How does an antibody get a grip on a patch of strands and loops where acidic, polar and greasy side chains lie side by side, mixed with glycines that offer only backbone? Covering nonpolar surface generally pays, but each polar group taken out of water needs a new partner. That is the problem posed by our target, a DUF1573 domain-containing protein from Alistipes.

Here is the target sequence: MATANLAALEETVDMESRETDADEVLLFDGGTVDLGELPLGGSREVRVGARNGSDKPVVVVEAYSSCDCTQVTYDRKPVQPGEKVFFTVRFSAEQPGTFFKKIAVRHSASDKPVTFAVQGIVTDE

And here is the starting binder, an antibody Fv with chains VH and VL: VH: EVQLVESGGGLVQPGGSLKLSCAASGFTFSSNWINWVRQAPGKGLEWVARIGSEVVDYDTYYADSVKDRFTISRDDSKNTAYLQMNNLKTEDTAVYYCARGAQDSNYSFAYWGQGTLVTVSS VL: QTVVTQEPSLTVSPGGTVTLTCGSSTGAITTGHVVNWVQQKPGQAPRGLIGSTTNRLSGTPARFSGSLLGGKAALTLSGVQPEDEAEYYCLLYKIRSWVFGGGTKLTVL

Folding the sequences together gives this model.
Amino acid sequence: MATANLAALEETVDMESRETDADEVLLFDGGTVDLGELPLGGSREVRVGARNGSDKPVVVVEAYSSCDCTQVTYDRKPVQPGEKVFFTVRFSAEQPGTFFKKIAVRHSASDKPVTFAVQGIVTDE
Amino acid sequence: EVQLVESGGGLVQPGGSLKLSCAASGFTFSSNWINWVRQAPGKGLEWVARIGSEVVDYDTYYADSVKDRFTISRDDSKNTAYLQMNNLKTEDTAVYYCARGAQDSNYSFAYWGQGTLVTVSS
Amino acid sequence: QTVVTQEPSLTVSPGGTVTLTCGSSTGAITTGHVVNWVQQKPGQAPRGLIGSTTNRLSGTPARFSGSLLGGKAALTLSGVQPEDEAEYYCLLYKIRSWVFGGGTKLTVL
Repeated sequence: MATANLAALEETVDMESRETDADEVLLFDGGTVDLGELPLGGSREVRVGARNGSDKPVVVVEAYSSCDCTQVTYDRKPVQPGEKVFFTVRFSAEQPGTFFKKIAVRHSASDKPVTFAVQGIVTDE
Repeated sequence: EVQLVESGGGLVQPGGSLKLSCAASGFTFSSNWINWVRQAPGKGLEWVARIGSEVVDYDTYYADSVKDRFTISRDDSKNTAYLQMNNLKTEDTAVYYCARGAQDSNYSFAYWGQGTLVTVSS
Repeated sequence: QTVVTQEPSLTVSPGGTVTLTCGSSTGAITTGHVVNWVQQKPGQAPRGLIGSTTNRLSGTPARFSGSLLGGKAALTLSGVQPEDEAEYYCLLYKIRSWVFGGGTKLTVL
């Protein structure tokens, strides 16, 4: 289970406007996933898919977020060309208000991580 | 470039119906919540309804003033949200806008369409 | 029923500083609440200025800042420009819905 690494996630990326690097091999279905509204103290899971857009197998090396409130798991098997890998993201609502949590993914085809994010709102009532 | 384009407005008699469309482009529509906001001539903004994404089972919520008369919906395959307005009243006369949030929050009003005019008059 | 209250009108000289406020009938607005600020010029669609109470949205000039002030949300304009003459709306998120304030007409003269 990848754990939060705040320093690795400090740079903010606009997921919807992000240009795809010509060498980008993991292609996420979308940039930011909306978890909706959660009560304080609640949690929610979502599966986020990415496609191997290269012609070689790709292995996910790690996936991590900026805080312990956001935990990420994934299948460790190599992802064949054209196949998808899924990241299970569990968010625990520890603070009220809106949230935006980036998840960084490192893989065998590049030393530059790719990112996606989850968003939502935590309500105190 | 993010674009939201409303259509379907027009003149209708009290008790009539209209269906508005909000066509979206330039972003991942299926990940975004969509709001309808209206503005009566010479008046302020009034929130009408919103619809969430598939992740929250397309949750819908309505202002009390339109509850049970208006239905918000979406078709993610067409990148379009809709507002079905039934049993229209003269006080529903307004410019209707659709809006979405910033990339990092569906709980903001970062992008707006130009609006479509609905006139309810006999 | 939540009512969101704004000053009906305010006047400021070019280059001056003005603060618009946004209060809720249900109590103090805190960091756990979500407030947006929206600008609308005559004959135009609204434009988002501030999200999440303090966050400048894309394209919002730095002279606009959002904050909490004495239990209210506040929009402060520092170094006001003539083009800032507009109507400003705040809106408060309440349990899956939104409530707009009545708007503040800002006159720059």

Nothing here has been assayed; all structures and effects on binding are a model's predictions. Numbering runs sequentially along each chain and follows no antibody scheme. Each mutant is built on, and compared with, the best design so far, which I'll call the parent sequence.

We begin with VH N106P in CDR-H3 and VL T31N in CDR-L1, and this mutant ranks lower. Proline restricts the backbone and removes its amide hydrogen, which may not suit the loop. But neither the start nor the mutant can be placed reliably on the target, so we have no contacts to check that against.

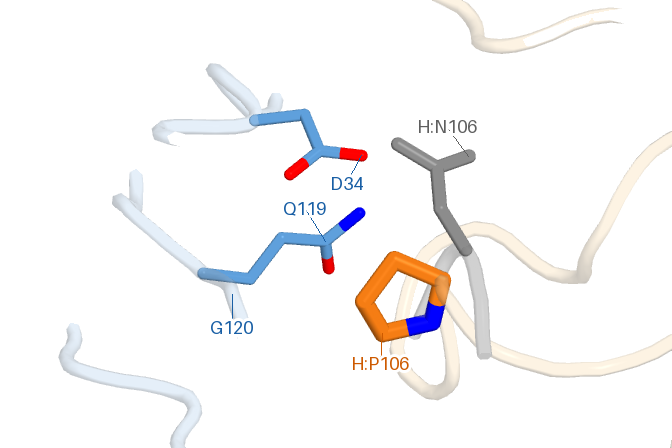
VH N106P near target Asp34, Gln119 and Gly120, with the old side chain gray, the new one orange and the target's residues blue. These views use one predicted model apiece and draw its polar contacts as dashes; some don't hold up in repeat predictions, and the text doesn't count them.

Pairing VH N106E with VL S52P, in CDR-L2, also comes out behind in the prediction. Again the binding geometry is unsettled. Extra negative charge near an acidic surface could be responsible, and so could a stiffened light-chain loop.

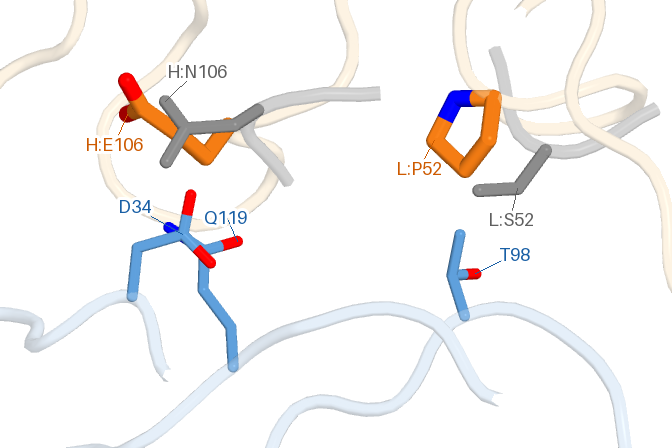
VH N106E and VL S52P, with target Asp34, Thr98 and Gln119.

With VH D104Y, in CDR-H3, predicted affinity stays about level. The complex does take on a definite arrangement, with the new tyrosine against target Phe100. Aromatic rings make reasonable neighbors, but this pairing brings no clear advantage, and we keep the aspartate.

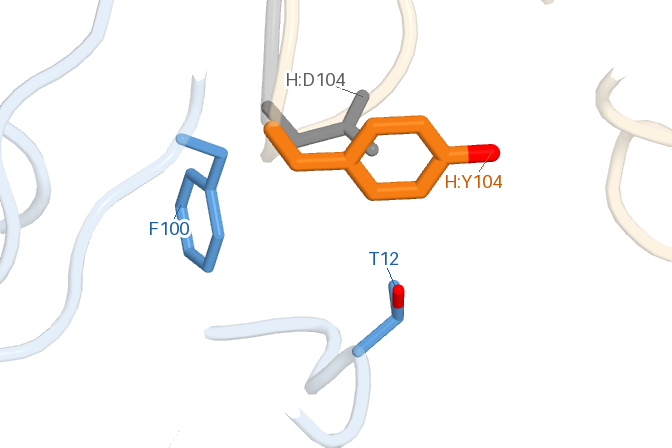
VH D104Y, with target Thr12 and Phe100.

Now take VH V56L in CDR-H2 together with VH S105K in CDR-H3. Predicted affinity falls. Both side chains grow and one gains a positive charge, but without a dependable picture of the complex I can't say which matters.

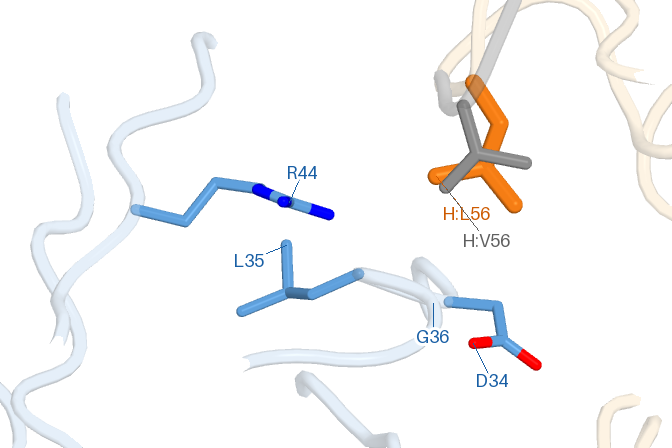
VH V56L beside target Asp34, Leu35, Gly36 and Arg44.

The mutant carrying VH R50L in CDR-H2 and VL V34I in CDR-L1 ranks lower. It trades a charge for hydrocarbon at one position and adds a carbon at the other. No trustworthy contacts emerge to explain the result, and the start remains our parent sequence.

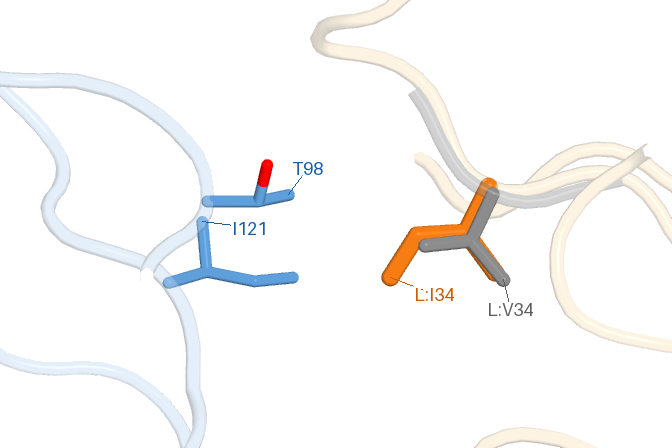
VL V34I near target Thr98 and Ile121, with the old binder laid onto the mutant's pose.

Next is VH Y107N, in CDR-H3, which comes out far ahead in the prediction. Where the tyrosine version had no settled placement, the asparagine hydrogen-bonds to the backbone of target Gly120 and rests against Ile121. Glycine leaves its backbone accessible, and a short amide plausibly fits where the long phenol cannot. This mutant becomes the parent sequence.

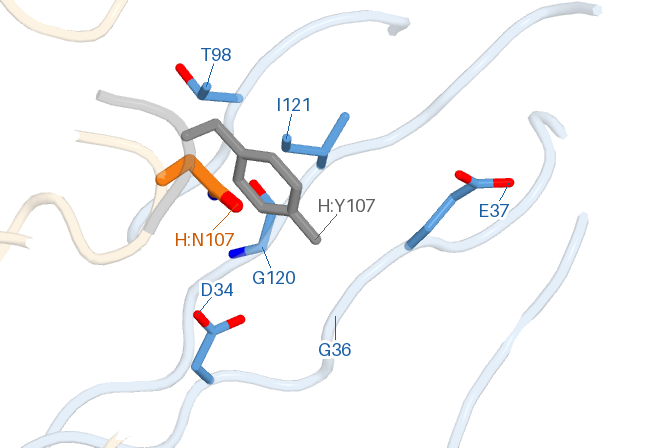
VH Y107N among target Gly36, Glu37, Gly120 and Ile121.

Combine VH W33R in CDR-H1 with VH S105Q, and predicted affinity falls sharply. In the parent sequence, VH Trp33 lies over target Asp34 and Gly36 and hydrogen-bonds to the Asp34 backbone, while VH Ser105 only grazes target Gln119. The mutant has no clear binding mode. Arginine might look attractive beside an aspartate, but it probably cannot replace a broad, rigid ring, although the glutamine may share the blame.

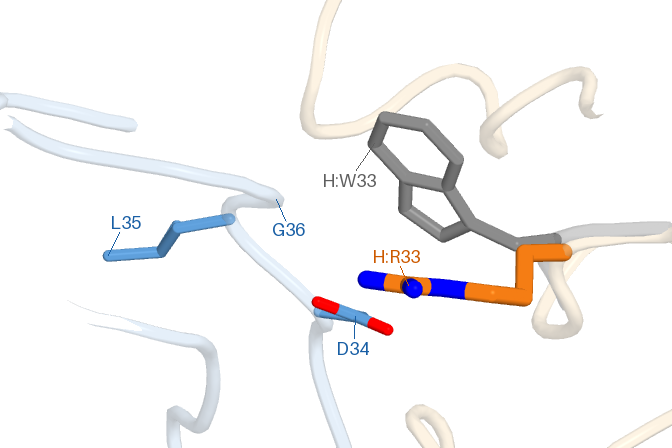
VH W33R near target Asp34, Leu35 and Gly36, with the mutant laid onto the parent's pose.

VH V55S, a single mutation in CDR-H2, ranks far lower. The valine nestles against target Val33 and Val46, and with serine the Fv no longer docks convincingly. The likely reason is that a small hydroxyl group is a poor substitute in a hydrophobic cluster.

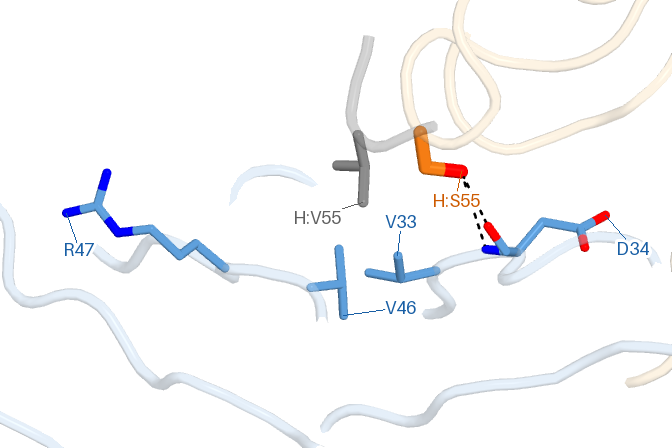
VH V55S, with target Val33, Asp34, Val46 and Arg47.

When VH N32S in CDR-H1 accompanies VH V55S, the mutant again comes out far behind in the prediction. VH Asn32 has no lasting contact with the target, and shortening it does not restore a defined complex. Losing the valine could account for this result by itself.

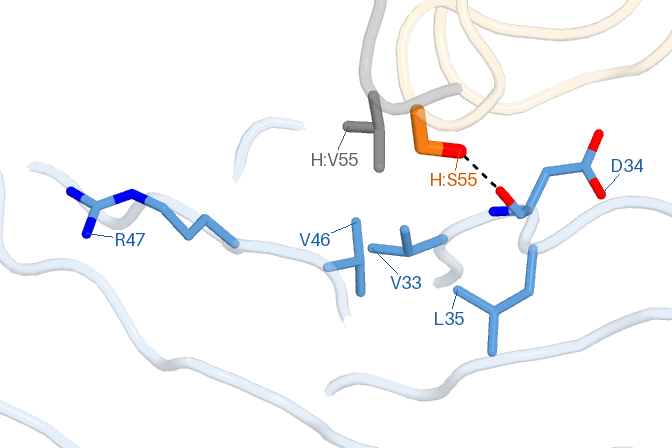
VH V55S in the double mutant, with target Val33, Leu35 and Val46.

Over in CDR-L1, VL G32W makes predicted affinity fall steeply. The glycine forms a backbone-to-backbone hydrogen bond with target Gly97, which requires the two loops to approach closely. With tryptophan, the placement becomes uncertain. Its bulk may hold the loops apart, or the backbone may need a shape that glycine adopts more easily.

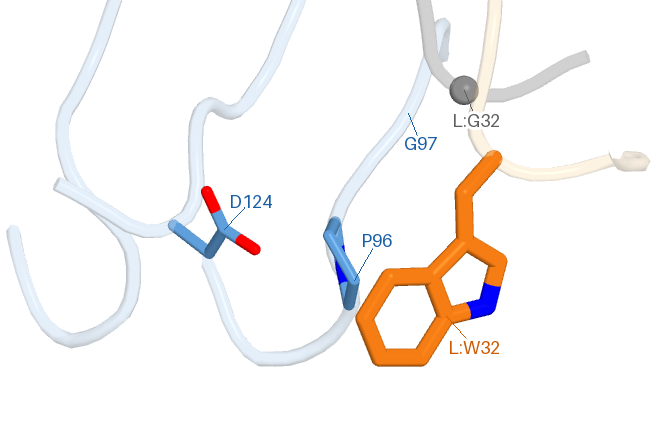
VL G32W beside target Pro96, Gly97 and Asp124.

What about VH S30Q in CDR-H1 with VL Y93W in CDR-L3? It ranks far lower. VH Ser30 has no steady partner on the target, whereas VL Tyr93 hydrogen-bonds to target Glu37 and lies against that residue, Ile121 and Thr123. The mutant gives no reliable complex. I suspect the tryptophan, which is wider and lacks the hydroxyl, but the pair doesn't isolate it.

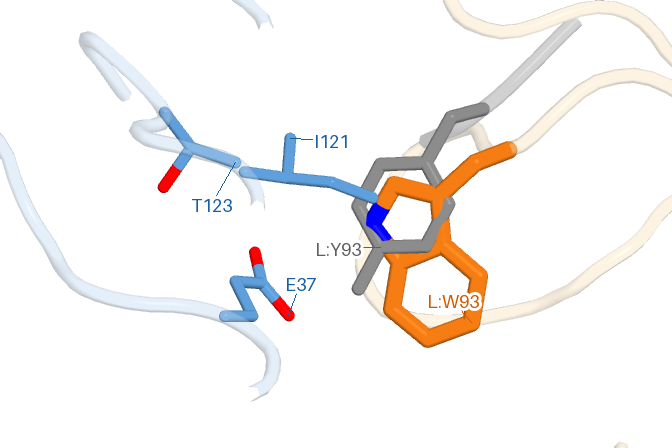
VL Y93W, with target Glu37, Ile121 and Thr123.

With VH N107F and VL T31L together, predicted affinity rises. Phenylalanine gives up the asparagine's hydrogen bond and spreads across target Gly36, Gly120 and Ile121. The light-chain position stays peripheral: threonine brushes target Pro96 and Gly97, and leucine only Pro96. Glycines let a flat ring come close to the backbone, so the earlier trouble with tyrosine may lie in its hydroxyl more than its ring.

The whole Fv also shifts. VH Ser53 gains a hydrogen bond to target Asp34, and both it and VH Val56 now press against that residue. Meanwhile VH Val55 leaves target Val33 and Val46, and the backbone of VH Gln103 loses its bond to target Glu16. We can't credit either mutation alone, and both go forward into the new parent sequence.

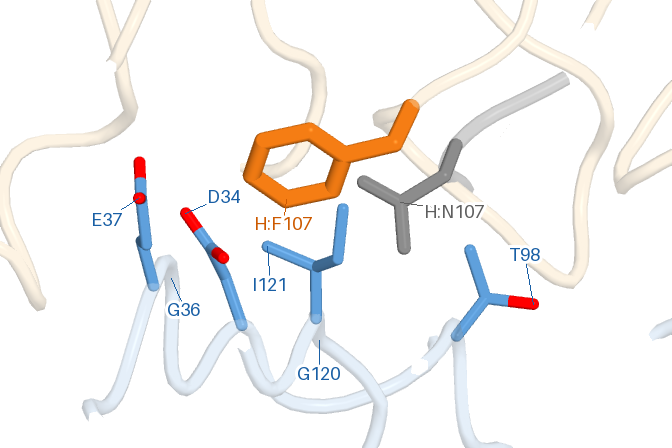
VH N107F among target Asp34, Gly36, Gly120 and Ile121.

VH S105Q with VL I95K, in CDR-L3, comes out far behind in the prediction. VH Ser105 only skims target Thr98 and Gln119, while the glutamine bonds to Gln119 through its own backbone. The lysine, like the isoleucine, hardly reaches target Glu125, and no salt bridge appears. Elsewhere, VH Val55 regains target Val33, the VH Gln103 backbone bonds to target Gln119, and VH Asn106 bonds to target Asp34. But VH Ser53 and Val56 both let go of Asp34, a loss that may outweigh those gains.

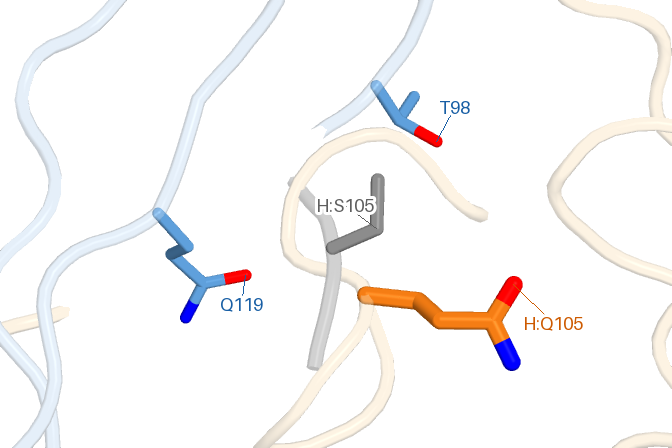
VH S105Q, with target Thr98 and Gln119.

Within CDR-L3, VL Y93R plus VL R96G ranks far lower. The tyrosine's ring and hydroxyl, which engage target Glu37, Ile121 and Thr123, are gone, as is VL Arg96's glancing contact with Glu37. No convincing complex remains. As with tryptophan, the replacement may fail to match tyrosine's fit, though the new glycine could also loosen the loop.

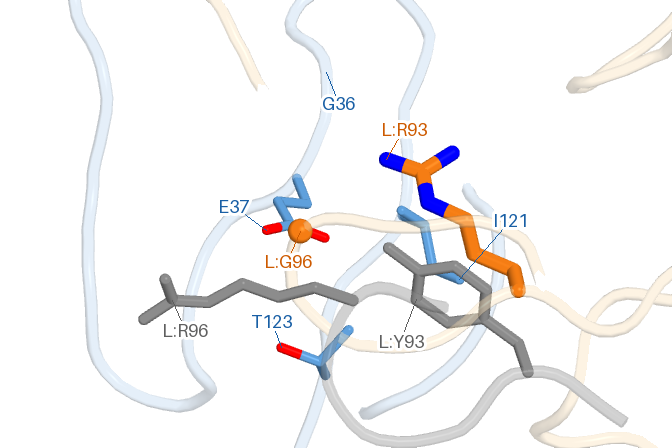
VL Y93R and R96G, with target Gly36, Glu37, Ile121 and Thr123.

For VH W33N alone, predicted affinity falls a long way. In this parent sequence the tryptophan hydrogen-bonds to target Asp34 and covers both it and Gly36, whereas asparagine scarcely reaches Asp34. VH Ser53 and Val56 lose their hold on that aspartate too. New contacts, from VH Val55, the VH Ser105 backbone and VH Asn106 to target Val33, Gln119 and Asp34 respectively, do not compensate. The large ring seems to support its neighbors' contacts as well as making its own.

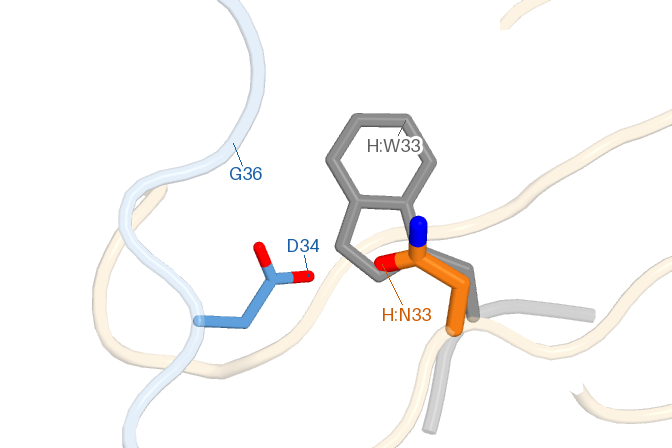
VH W33N beside target Asp34 and Gly36.

The best design overall, then, differs from the start by VH Y107F, reached by way of asparagine, and VL T31L. It ranks far higher than the start, and its interface is predicted with moderate confidence.

Here is its sequence: VH: EVQLVESGGGLVQPGGSLKLSCAASGFTFSSNWINWVRQAPGKGLEWVARIGSEVVDYDTYYADSVKDRFTISRDDSKNTAYLQMNNLKTEDTAVYYCARGAQDSNFSFAYWGQGTLVTVSS VL: QTVVTQEPSLTVSPGGTVTLTCGSSTGAITLGHVVNWVQQKPGQAPRGLIGSTTNRLSGTPARFSGSLLGGKAALTLSGVQPEDEAEYYCLLYKIRSWVFGGGTKLTVL

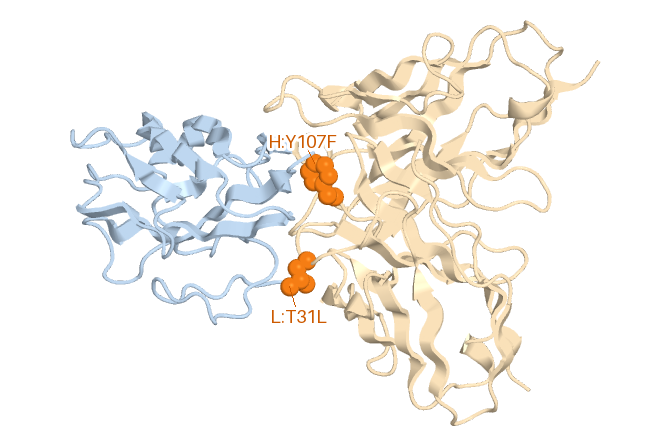
The whole final complex, with the target pale blue, the binder pale orange and the side chains that differ from the start as orange spheres.

So what does this target want? The predictions favor aromatic rings laid over its glycines and Ile121, with neutral hydrogen-bond donors for its acids. That means tryptophan at VH 33 for target Asp34 and Gly36, tyrosine at VL 93 for target Glu37, Ile121 and Thr123, and phenylalanine at VH 107, seen only alongside VL Leu31, with asparagine as the runner-up.

Around that core, the modelled interface uses a small hydroxyl at VH 53 for target Asp34 and another at VL 52 for target Thr98. Compact hydrophobic side chains fill in, with VH Val56 on target Asp34 and Leu35, and VL Val34 on target Gly97, Thr98 and Ile121. VH Asp104 meets target Phe100, and the backbone of VH Asn106 bonds to target Gln119.

The predictions disfavor tyrosine at VH 107, a small polar residue at VH 33 and, at least before the Fv shifts, serine at VH 55 or tryptophan at VL 32. Mutants that put a positive charge in place of a ring beside the target's acids also fare poorly, though each carries a second mutation. And be wary of a new hydrogen bond if it comes at the cost of the close fit around target Asp34.